The starting design was an antibody Fv modelled against the Vibrio sulfur relay protein TusB/DsrH. Every structure here was predicted and every binding outcome inferred from those predictions; nothing was measured.

Target: MLHIIKSVAALDDAMALYSEQDDVLLIEDAVYAANPQHKAFSKVKAPSVFALQSDIEARGMSNRISPSIEVIGYAGFVELTAKQAKSLTWD

Starting design: VH: EVQLVQSGAEVKKPGESLKISCKGSGYNFARQRTGWVRQMPGKGLEWMGYIYPSFSSIRYSEKFKVQVTISADKSISTAYLQWSSLKASDTAMYYCARESRRRGITVALDVWGQGTLVTVSS VL: DIVMTQTPLSLSVTPGQPASISCRSSQSLTFDDVTTFLHWYLQKPGQSPQLLIYEASNRFSGVPDRFSGSGSGTDFTLKISRVEAEDVGVYYCMQDWSVPETFGQGTKVEIK

The predicted pose of the binder on its target:
């Protein structure tokens, strides 16, 4: 399953349904959780976590994203939706 | 068996272009990161950046971002490190390594290529 | 950039004796009291580096149990309980907390 998370506030609910085969994609304000200095970074404990490049750039965060997080463009987003048959969006 | 095999040693002059290669085998190359590490003569290790081919995701050390281009060809399981104009200060050993997630959120360089010695003289 | 400082930079060890290498980071590498973004590598003479220890204390596959890692926050230690001839080389700590990932200067271990 692909979890598309749009806000930091939605992380707890999304991660409660997370299983090890799932992918996590952080978009919009949720990209703040990809910064190791952000308190919410601890909530994104998953083998496969991605963050959308355009949302990172819009927030001036390009140099603040953990190496453990995969930064992807819209082409990479398409690859995630092709990889995972189901998706849930969390806001 | 998982391995990374790099292209052979290069002797170049300043101003020449160069593209060195790193071929992965025994694993899903496109679904793993391949990183590049520089070791200048008599010096330590410097992380240069990585590529994740399936997601077209590339990260650079800011120090190297303007100096090199990292790329890959998924169809032949090969990563590349490329200079448009070499300098004498590019003389070094260049390693590729698979960056893979361990049990947890960390990323470790768990499989290394044999290295490519690049000598840029005069 | 996170600066990784190793001490000592060089060790001469009598075979069978212990060795200890210190690594200090300019920022904390420990996350949630469990995950530490610190790894150790060995580069034997004439060879590529190899992963020894990941996440401060976990031995990589095939690494002998005479190697152990410890530490948290900014202070980390690699120990070799009984140094053997095959342990000669340069040891590097490395962090993956932030980009760029960075290595320590290296600690050269030699047999005396």
């Amino acid at each position: 399953m692909l979890h598309i998370i749009k806000s930091v506030a939605a992380l707890d609910d999304a991660m409660a349904l997370y299983s090890e085969q799932d992918d996590v994609l952080l978009i919009e304000d949720a990209v703040y959780a990809a910064n190791p200095q952000h308190k919410a970074f601890s909530k994104v404990k998953a083998p496969s976590v991605f963050a959308l490049q355009s949302d990172i750039e819009a927030r001036g965060m390009s140099n603040r994203i953990s190496p453990s997080i995969e930064v992807i463009g819209y082409a990479g987003f398409v690859e995630l939706t092709a990889k995972q048959a189901k998706s849930l969006t969390w806001d | 068996e998982v391995q990374l095999v790099q292209s052979g040693a290069e002797v170049k002059k300043p101003g020449e272009s160069l593209k060195i290669s790193c071929k992965g085998s025994g694993y899903n190359f496109a679904r793993q990161r391949t990183g590049w590490v520089r070791q200048m003569p008599g010096k330590g290790l410097e992380w240069m950046g990585y590529i994740y081919p399936s997601f077209s995701s590339i990260r650079y050390s800011e120090k190297f971002k303007v100096q090199v281009t990292i790329s890959a060809d998924k169809s032949i399981s090969t990563a590349y490190l490329q200079w448009s104009s070499l300098k004498a200060s590019d003389t070094a050993m260049y390693y590729c390594a698979r960056e893979s997630r361990r049990r947890g959120i960390t990323v470790a360089l768990d499989v290394w290529g044999q290295g490519t010695l690049v000598t840029v003289s005069s | 950039d996170i600066v990784m400082t190793q001490t000592p930079l060089s060790l001469s060890v009598t075979p069978g004796q212990p060795a200890s290498i210190s690594c200090r980071s300019s920022q904390s590498l420990t996350f949630d009291d469990v995950t530490t973004f610190l790894h150790w590598y060995l580069q034997k003479p004439g060879q590529s580096p190899q992963l020894l220890i990941y996440e401060a204390s976990n031995r990589f596959s095939g690494v002998p149990d005479r190697f152990s890692g410890s530490g948290s926050g900014t202070d980390f230690t690699l120990k070799i309980s009984r140094v053997e001839a095959e342990d000669v080389g340069v040891y590097y700590c490395m962090q993956d907390w932030s980009v760029p990932e960075t290595f320590g200067q290296g600690t050269k271990v030699e047999i005396k």

Residues are numbered sequentially along each chain, and those not marked VH or VL belong to the target. VH Arg33, Tyr50, Tyr52 and Ser57 surrounded target Glu70, while VH Phe55 lay against Phe50, Ile72, Gly76, Glu79 and Leu80. VH Arg59 and Arg101 hydrogen-bonded to the target backbone. VL Phe31 rested on Phe41, Ser42 and Lys45, and VL Asp32 formed a salt bridge with that lysine.

VH R33S with VH R59Y was expected to weaken binding greatly. VH Arg33 had paired with Glu70 and bonded to the Pro67 backbone, and VH Arg59 to the Ile65 backbone. Without them the Fv could not be placed reliably, suggesting that at least one arginine was an anchor.

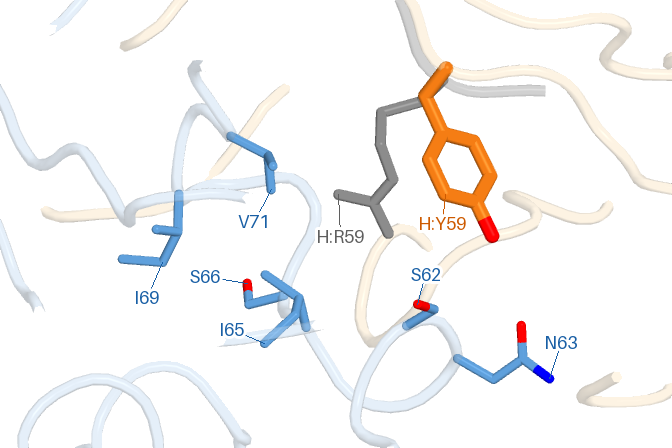
VH R59Y is shown near Ile65 and Val71, with the old side chain gray, the new one orange and target residues blue. Each close-up shows one of several predicted models, with close polar atoms joined by dashes; the text goes by what most predictions agree on, which may be fewer bonds.

VH F55H with VL D32N seemed, in the model, highly unfavorable to binding. The pair put a smaller, more polar ring at a largely hydrophobic patch and neutralized the partner of Lys45. No dependable pose emerged, and either change could have been responsible.

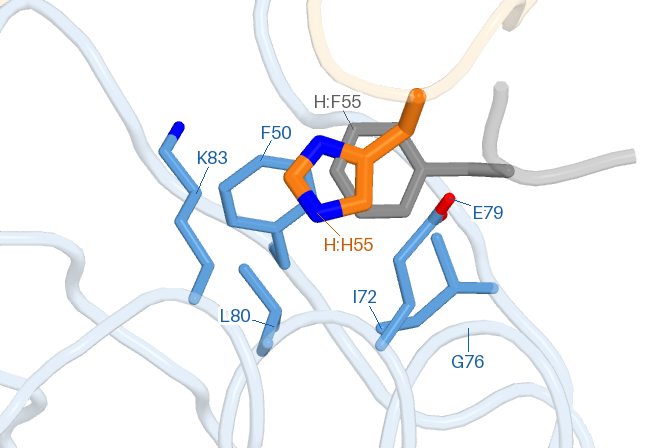
VH F55H is shown with Phe50, Ile72 and Leu80.

VH S57K with VL D96Y was predicted to make the binder far inferior to the starting design, still the current lead. VH Ser57 had hydrogen-bonded to Glu70 and the Val71 backbone, whereas VL Asp96 only grazed Pro67. The new binding mode was uncertain, but lysine may have been too long for the site despite its complementary charge.

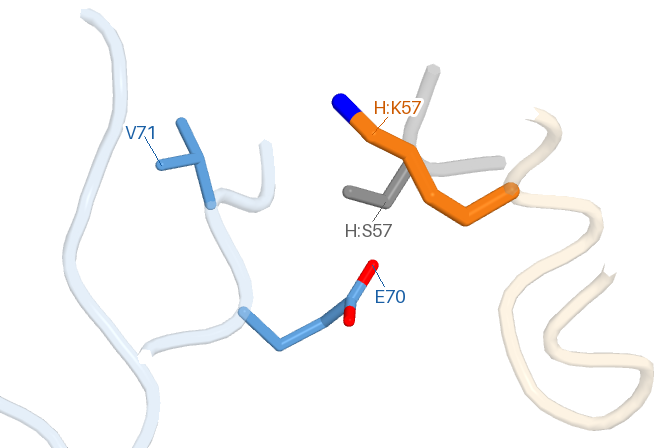
VH S57K is shown with Glu70 and Val71.

Between the current lead and the VL W97L variant, neither was the better predicted binder, so the lead stayed. Leucine covered Pro36 as tryptophan had, suggesting that this contact did not need a large aromatic ring.

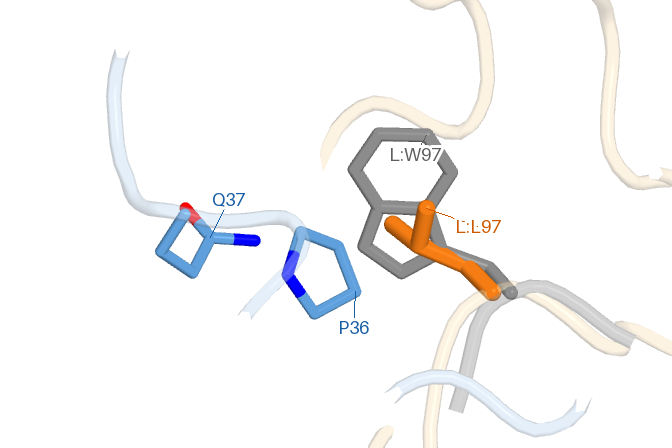
VL W97L is shown with Pro36 and Gln37.

Computed affinity following VH S57A and VH V107I was essentially unchanged, and neither was retained. Alanine gave up both serine hydrogen bonds but stayed against Glu70, onto which VH Tyr50 now also packed. Isoleucine, like valine, only brushed Pro67 and Ser68. The serine hydroxyl thus appeared dispensable in this setting.

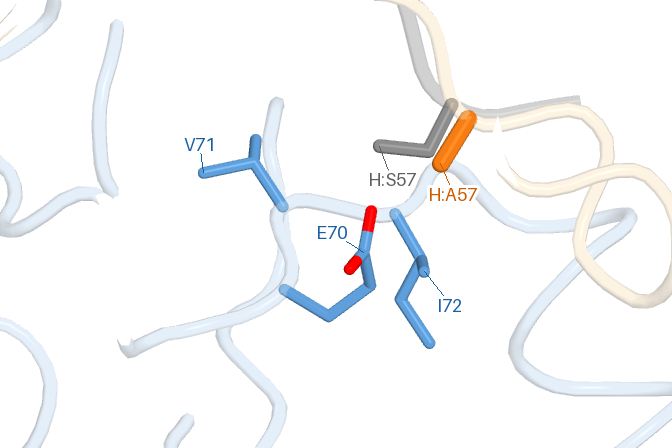
VH S57A is shown with Glu70, Val71 and Ile72.

VH G104P with VL F31L was expected to improve binding, and this design became the current lead. Proline lightly touched Ala46 and Pro47, where glycine had made no stable contact. Leucine kept Phe41 and Ser42 but left Lys45, which also lost its salt bridge to VL Asp32. These contacts did not explain the gain, although proline may have stiffened CDR-H3 in a useful shape.

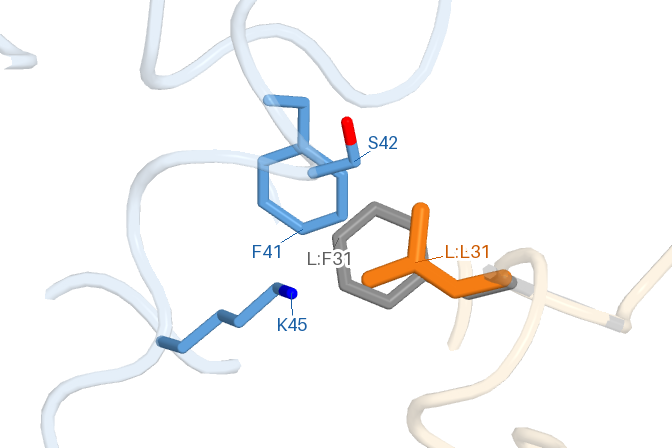
VL F31L is shown with Phe41, Ser42 and Lys45.

Placed in this lead, VH S54Y with VL L31Y appeared strongly unfavorable to predicted binding. VH Tyr54 gained a hydrogen bond to Glu79, which serine had scarcely reached, and VL Tyr31 still lay on Phe41 and Ser42. The contacts offered no clear cause; the extra bulk may have been poorly accommodated at either site.

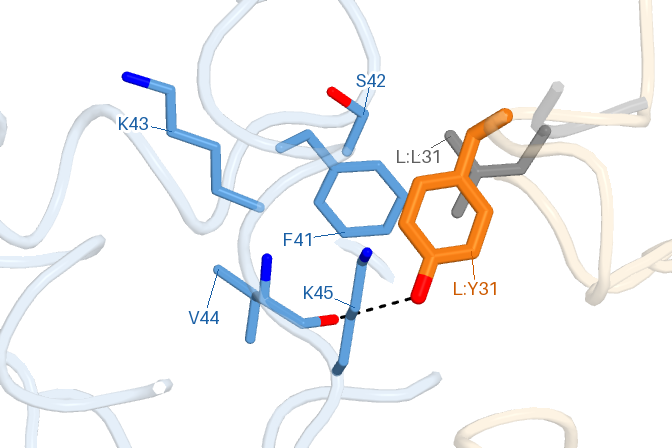
VL L31Y is shown with Phe41, Ser42 and Lys45.

VH R31G with VH Y52F left modelled binding on par with the current lead and was not carried forward. Glycine removed a salt bridge to Glu79 but also a positive charge near Lys83, effects that may have cancelled. Phenylalanine leaned on Glu70 just as tyrosine had.

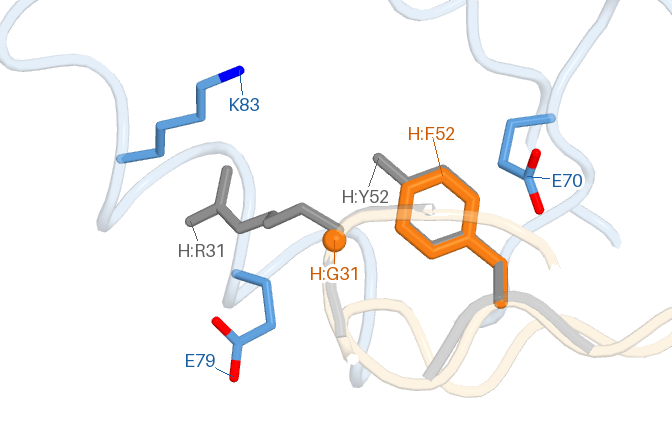
VH Y52F and VH R31G are shown with Glu70, Glu79 and Lys83.

Of the current lead and the variant carrying VH Y50F and VH S57T, the better predicted binder was by far the lead. Both positions lost their hydrogen bonds to Glu70, and threonine lay against Ile72 without bonding to the Val71 backbone. Since losing the serine bonds had been tolerated earlier, stripping two donors from the carboxylate at once was a plausible cause, as was a poor fit of the branched threonine.

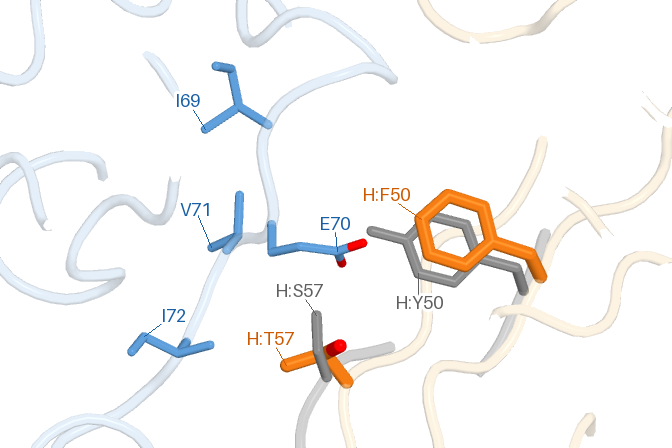
VH S57T and VH Y50F are shown with Glu70, Val71 and Ile72.

Predicted affinity following VH F55Y turned out higher, and the substitution joined the current lead. Tyrosine kept all the packing partners of phenylalanine, while VH Arg59 settled against Ile65 and VL Asp32 regained Lys45. The hydroxyl made no evident hydrogen bond, so the benefit may have come from a subtle reseating of the Fv.

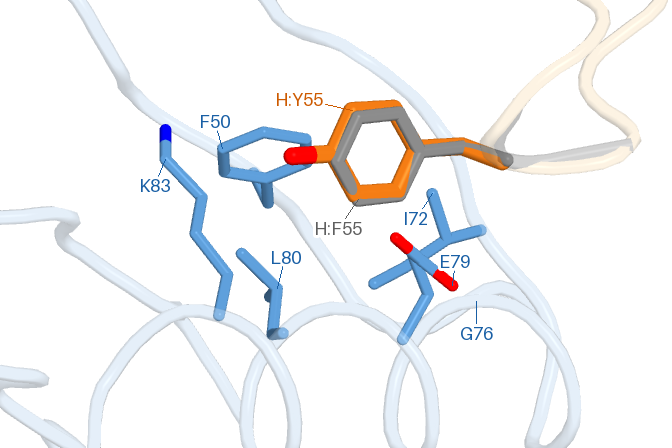
VH F55Y is shown with Phe50, Ile72, Glu79 and Leu80.

VH S54G with VH Y55P was expected to weaken binding sharply. Glycine, like serine, hardly met Glu79, and proline touched the same patch as tyrosine. Although VH Lys74 gained a salt bridge to Glu79, the links from VL Gln27 to Gln37 and from VL Asp32 to Lys45 disappeared. Adjacent glycine and proline may have reshaped CDR-H2, and proline offered less surface than an aromatic ring.

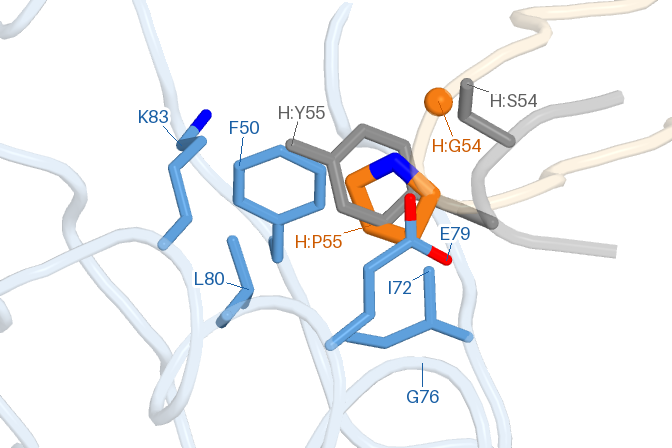
VH Y55P and VH S54G are shown with Phe50, Ile72, Glu79 and Leu80.

VH R101L with VH I105V seemed very unfavorable to computed binding. Leucine lost the arginine's hydrogen bonds to the Pro47 and Ser68 backbone and found no lasting contact. Valine preserved a main-chain bond to Ser68 but not the isoleucine's packing on Phe41, Lys45 and Ala46. Both side chains were probably too short, and leucine also lacked side-chain donors.

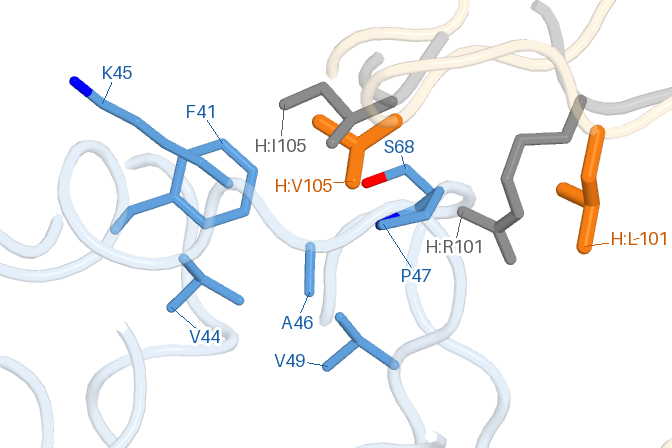
VH I105V and VH R101L are shown with Phe41, Lys45, Pro47 and Ser68.

VH Y52N with VL T35D was predicted to make the binder superior to the current lead, and both were kept. Asparagine added a hydrogen bond to Glu70, and aspartate turned a marginal contact with Lys45 into a salt bridge. VH Arg33 also reached the Ile69 backbone. Together, these polar gains apparently outweighed the loss of the VH Tyr50 bond to Glu70 and of VH Tyr55 packing on Ile72 and Gly76.

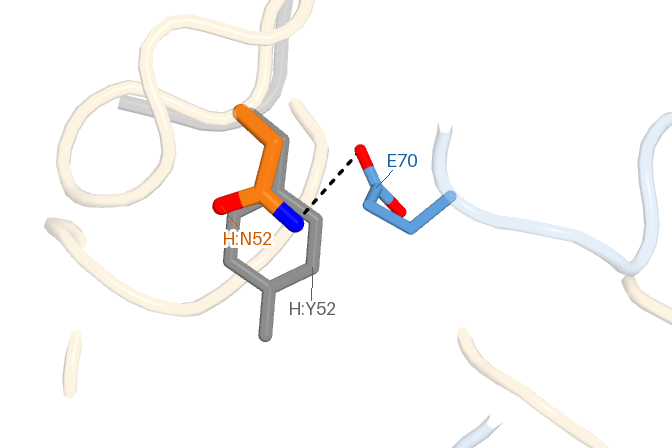
VH Y52N is shown with Glu70.

Between this lead and the variant with VH S54D and VH S57T, the prediction strongly favored the lead. Aspartate set a negative charge beside Glu79, where serine had packed, and the salt bridge from VH Arg31 to Glu79 was lost. Threonine kept the serine hydrogen bonds this time, making repulsion the likelier explanation, though threonine was never tested alone.

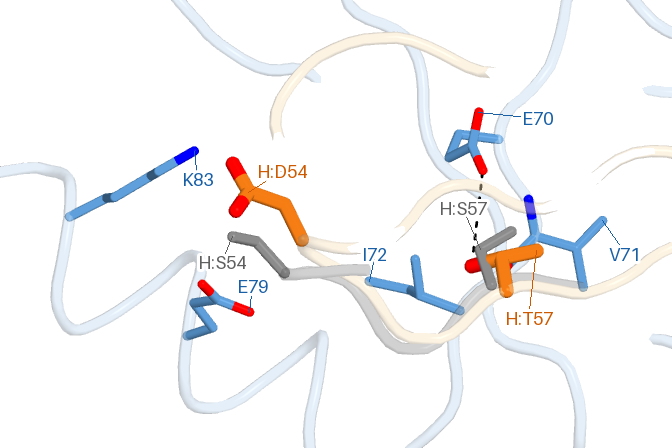
VH S57T and VH S54D are shown with Glu70, Val71 and Glu79.

Modelled affinity following VH N52D turned out much lower. Aspartate is nearly the same shape as asparagine, but it replaced a hydrogen bond to Glu70 with a like charge. VH Arg31 also lost Glu79, and VH Arg33 lost Ile69. This single substitution pointed to charge repulsion at Glu70.

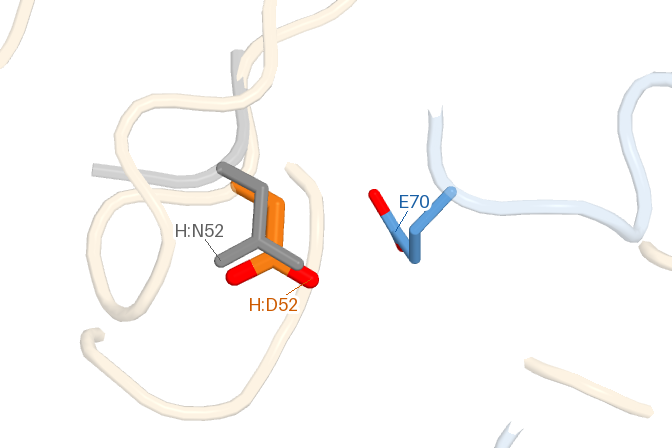
VH N52D is shown with Glu70.

VH S54F with VH I105L was expected to weaken binding. Phenylalanine made less contact with Glu79 than serine had, whereas leucine reproduced the isoleucine contacts with Phe41, Lys45 and Ser68. VH Arg31 parted from Glu79 and VH Arg59 from Ile65, perhaps because the bulky ring displaced CDR-H2.

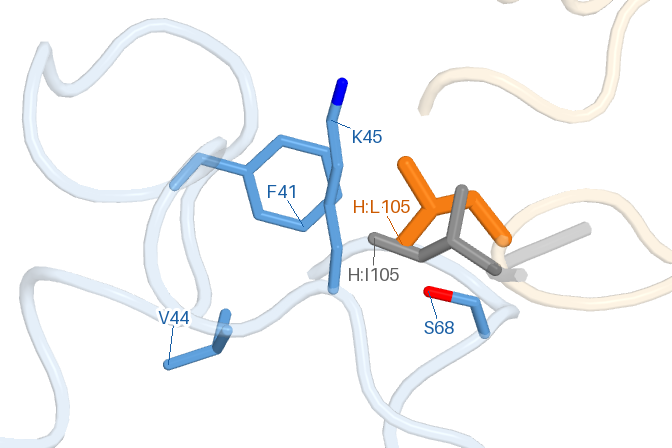
VH I105L is shown with Phe41, Lys45 and Ser68.

The best design overall carried VH Y52N, F55Y and G104P with VL F31L and T35D. Its interface was modelled with confidence, and it was predicted to bind far better than the starting design.

Final design: VH: EVQLVQSGAEVKKPGESLKISCKGSGYNFARQRTGWVRQMPGKGLEWMGYINPSYSSIRYSEKFKVQVTISADKSISTAYLQWSSLKASDTAMYYCARESRRRPITVALDVWGQGTLVTVSS VL: DIVMTQTPLSLSVTPGQPASISCRSSQSLTLDDVDTFLHWYLQKPGQSPQLLIYEASNRFSGVPDRFSGSGSGTDFTLKISRVEAEDVGVYYCMQDWSVPETFGQGTKVEIK

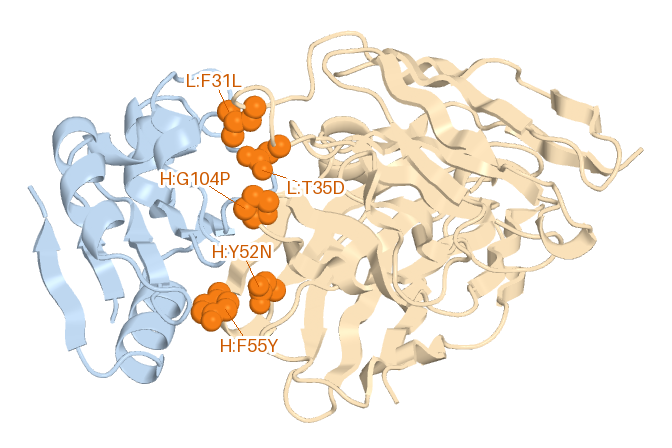
The final complex is shown with the target pale blue, the binder pale orange and the side chains that differ from the start as orange spheres.

The predictions favored a binder that surrounded Glu70 with positive charge and hydrogen-bond donors, notably VH Arg33 and Asn52, alongside VH Tyr50 and a small residue at VH 57. They favored tyrosine at VH 55 against Phe50 and Leu80, arginines at VH 59 and 101 reaching the target backbone, and acidic residues at VL 32 and 35 facing Lys45. Aliphatic side chains at VL 31 and VH 105 suited Phe41, with proline at VH 104 alongside. Many of these preferences rested on paired substitutions and remained tentative. The clearest thing to avoid was negative charge beside Glu70, followed by acidic or bulky residues at VH 54 near Glu79, and shortening the CDR-H3 side chains that reached the target.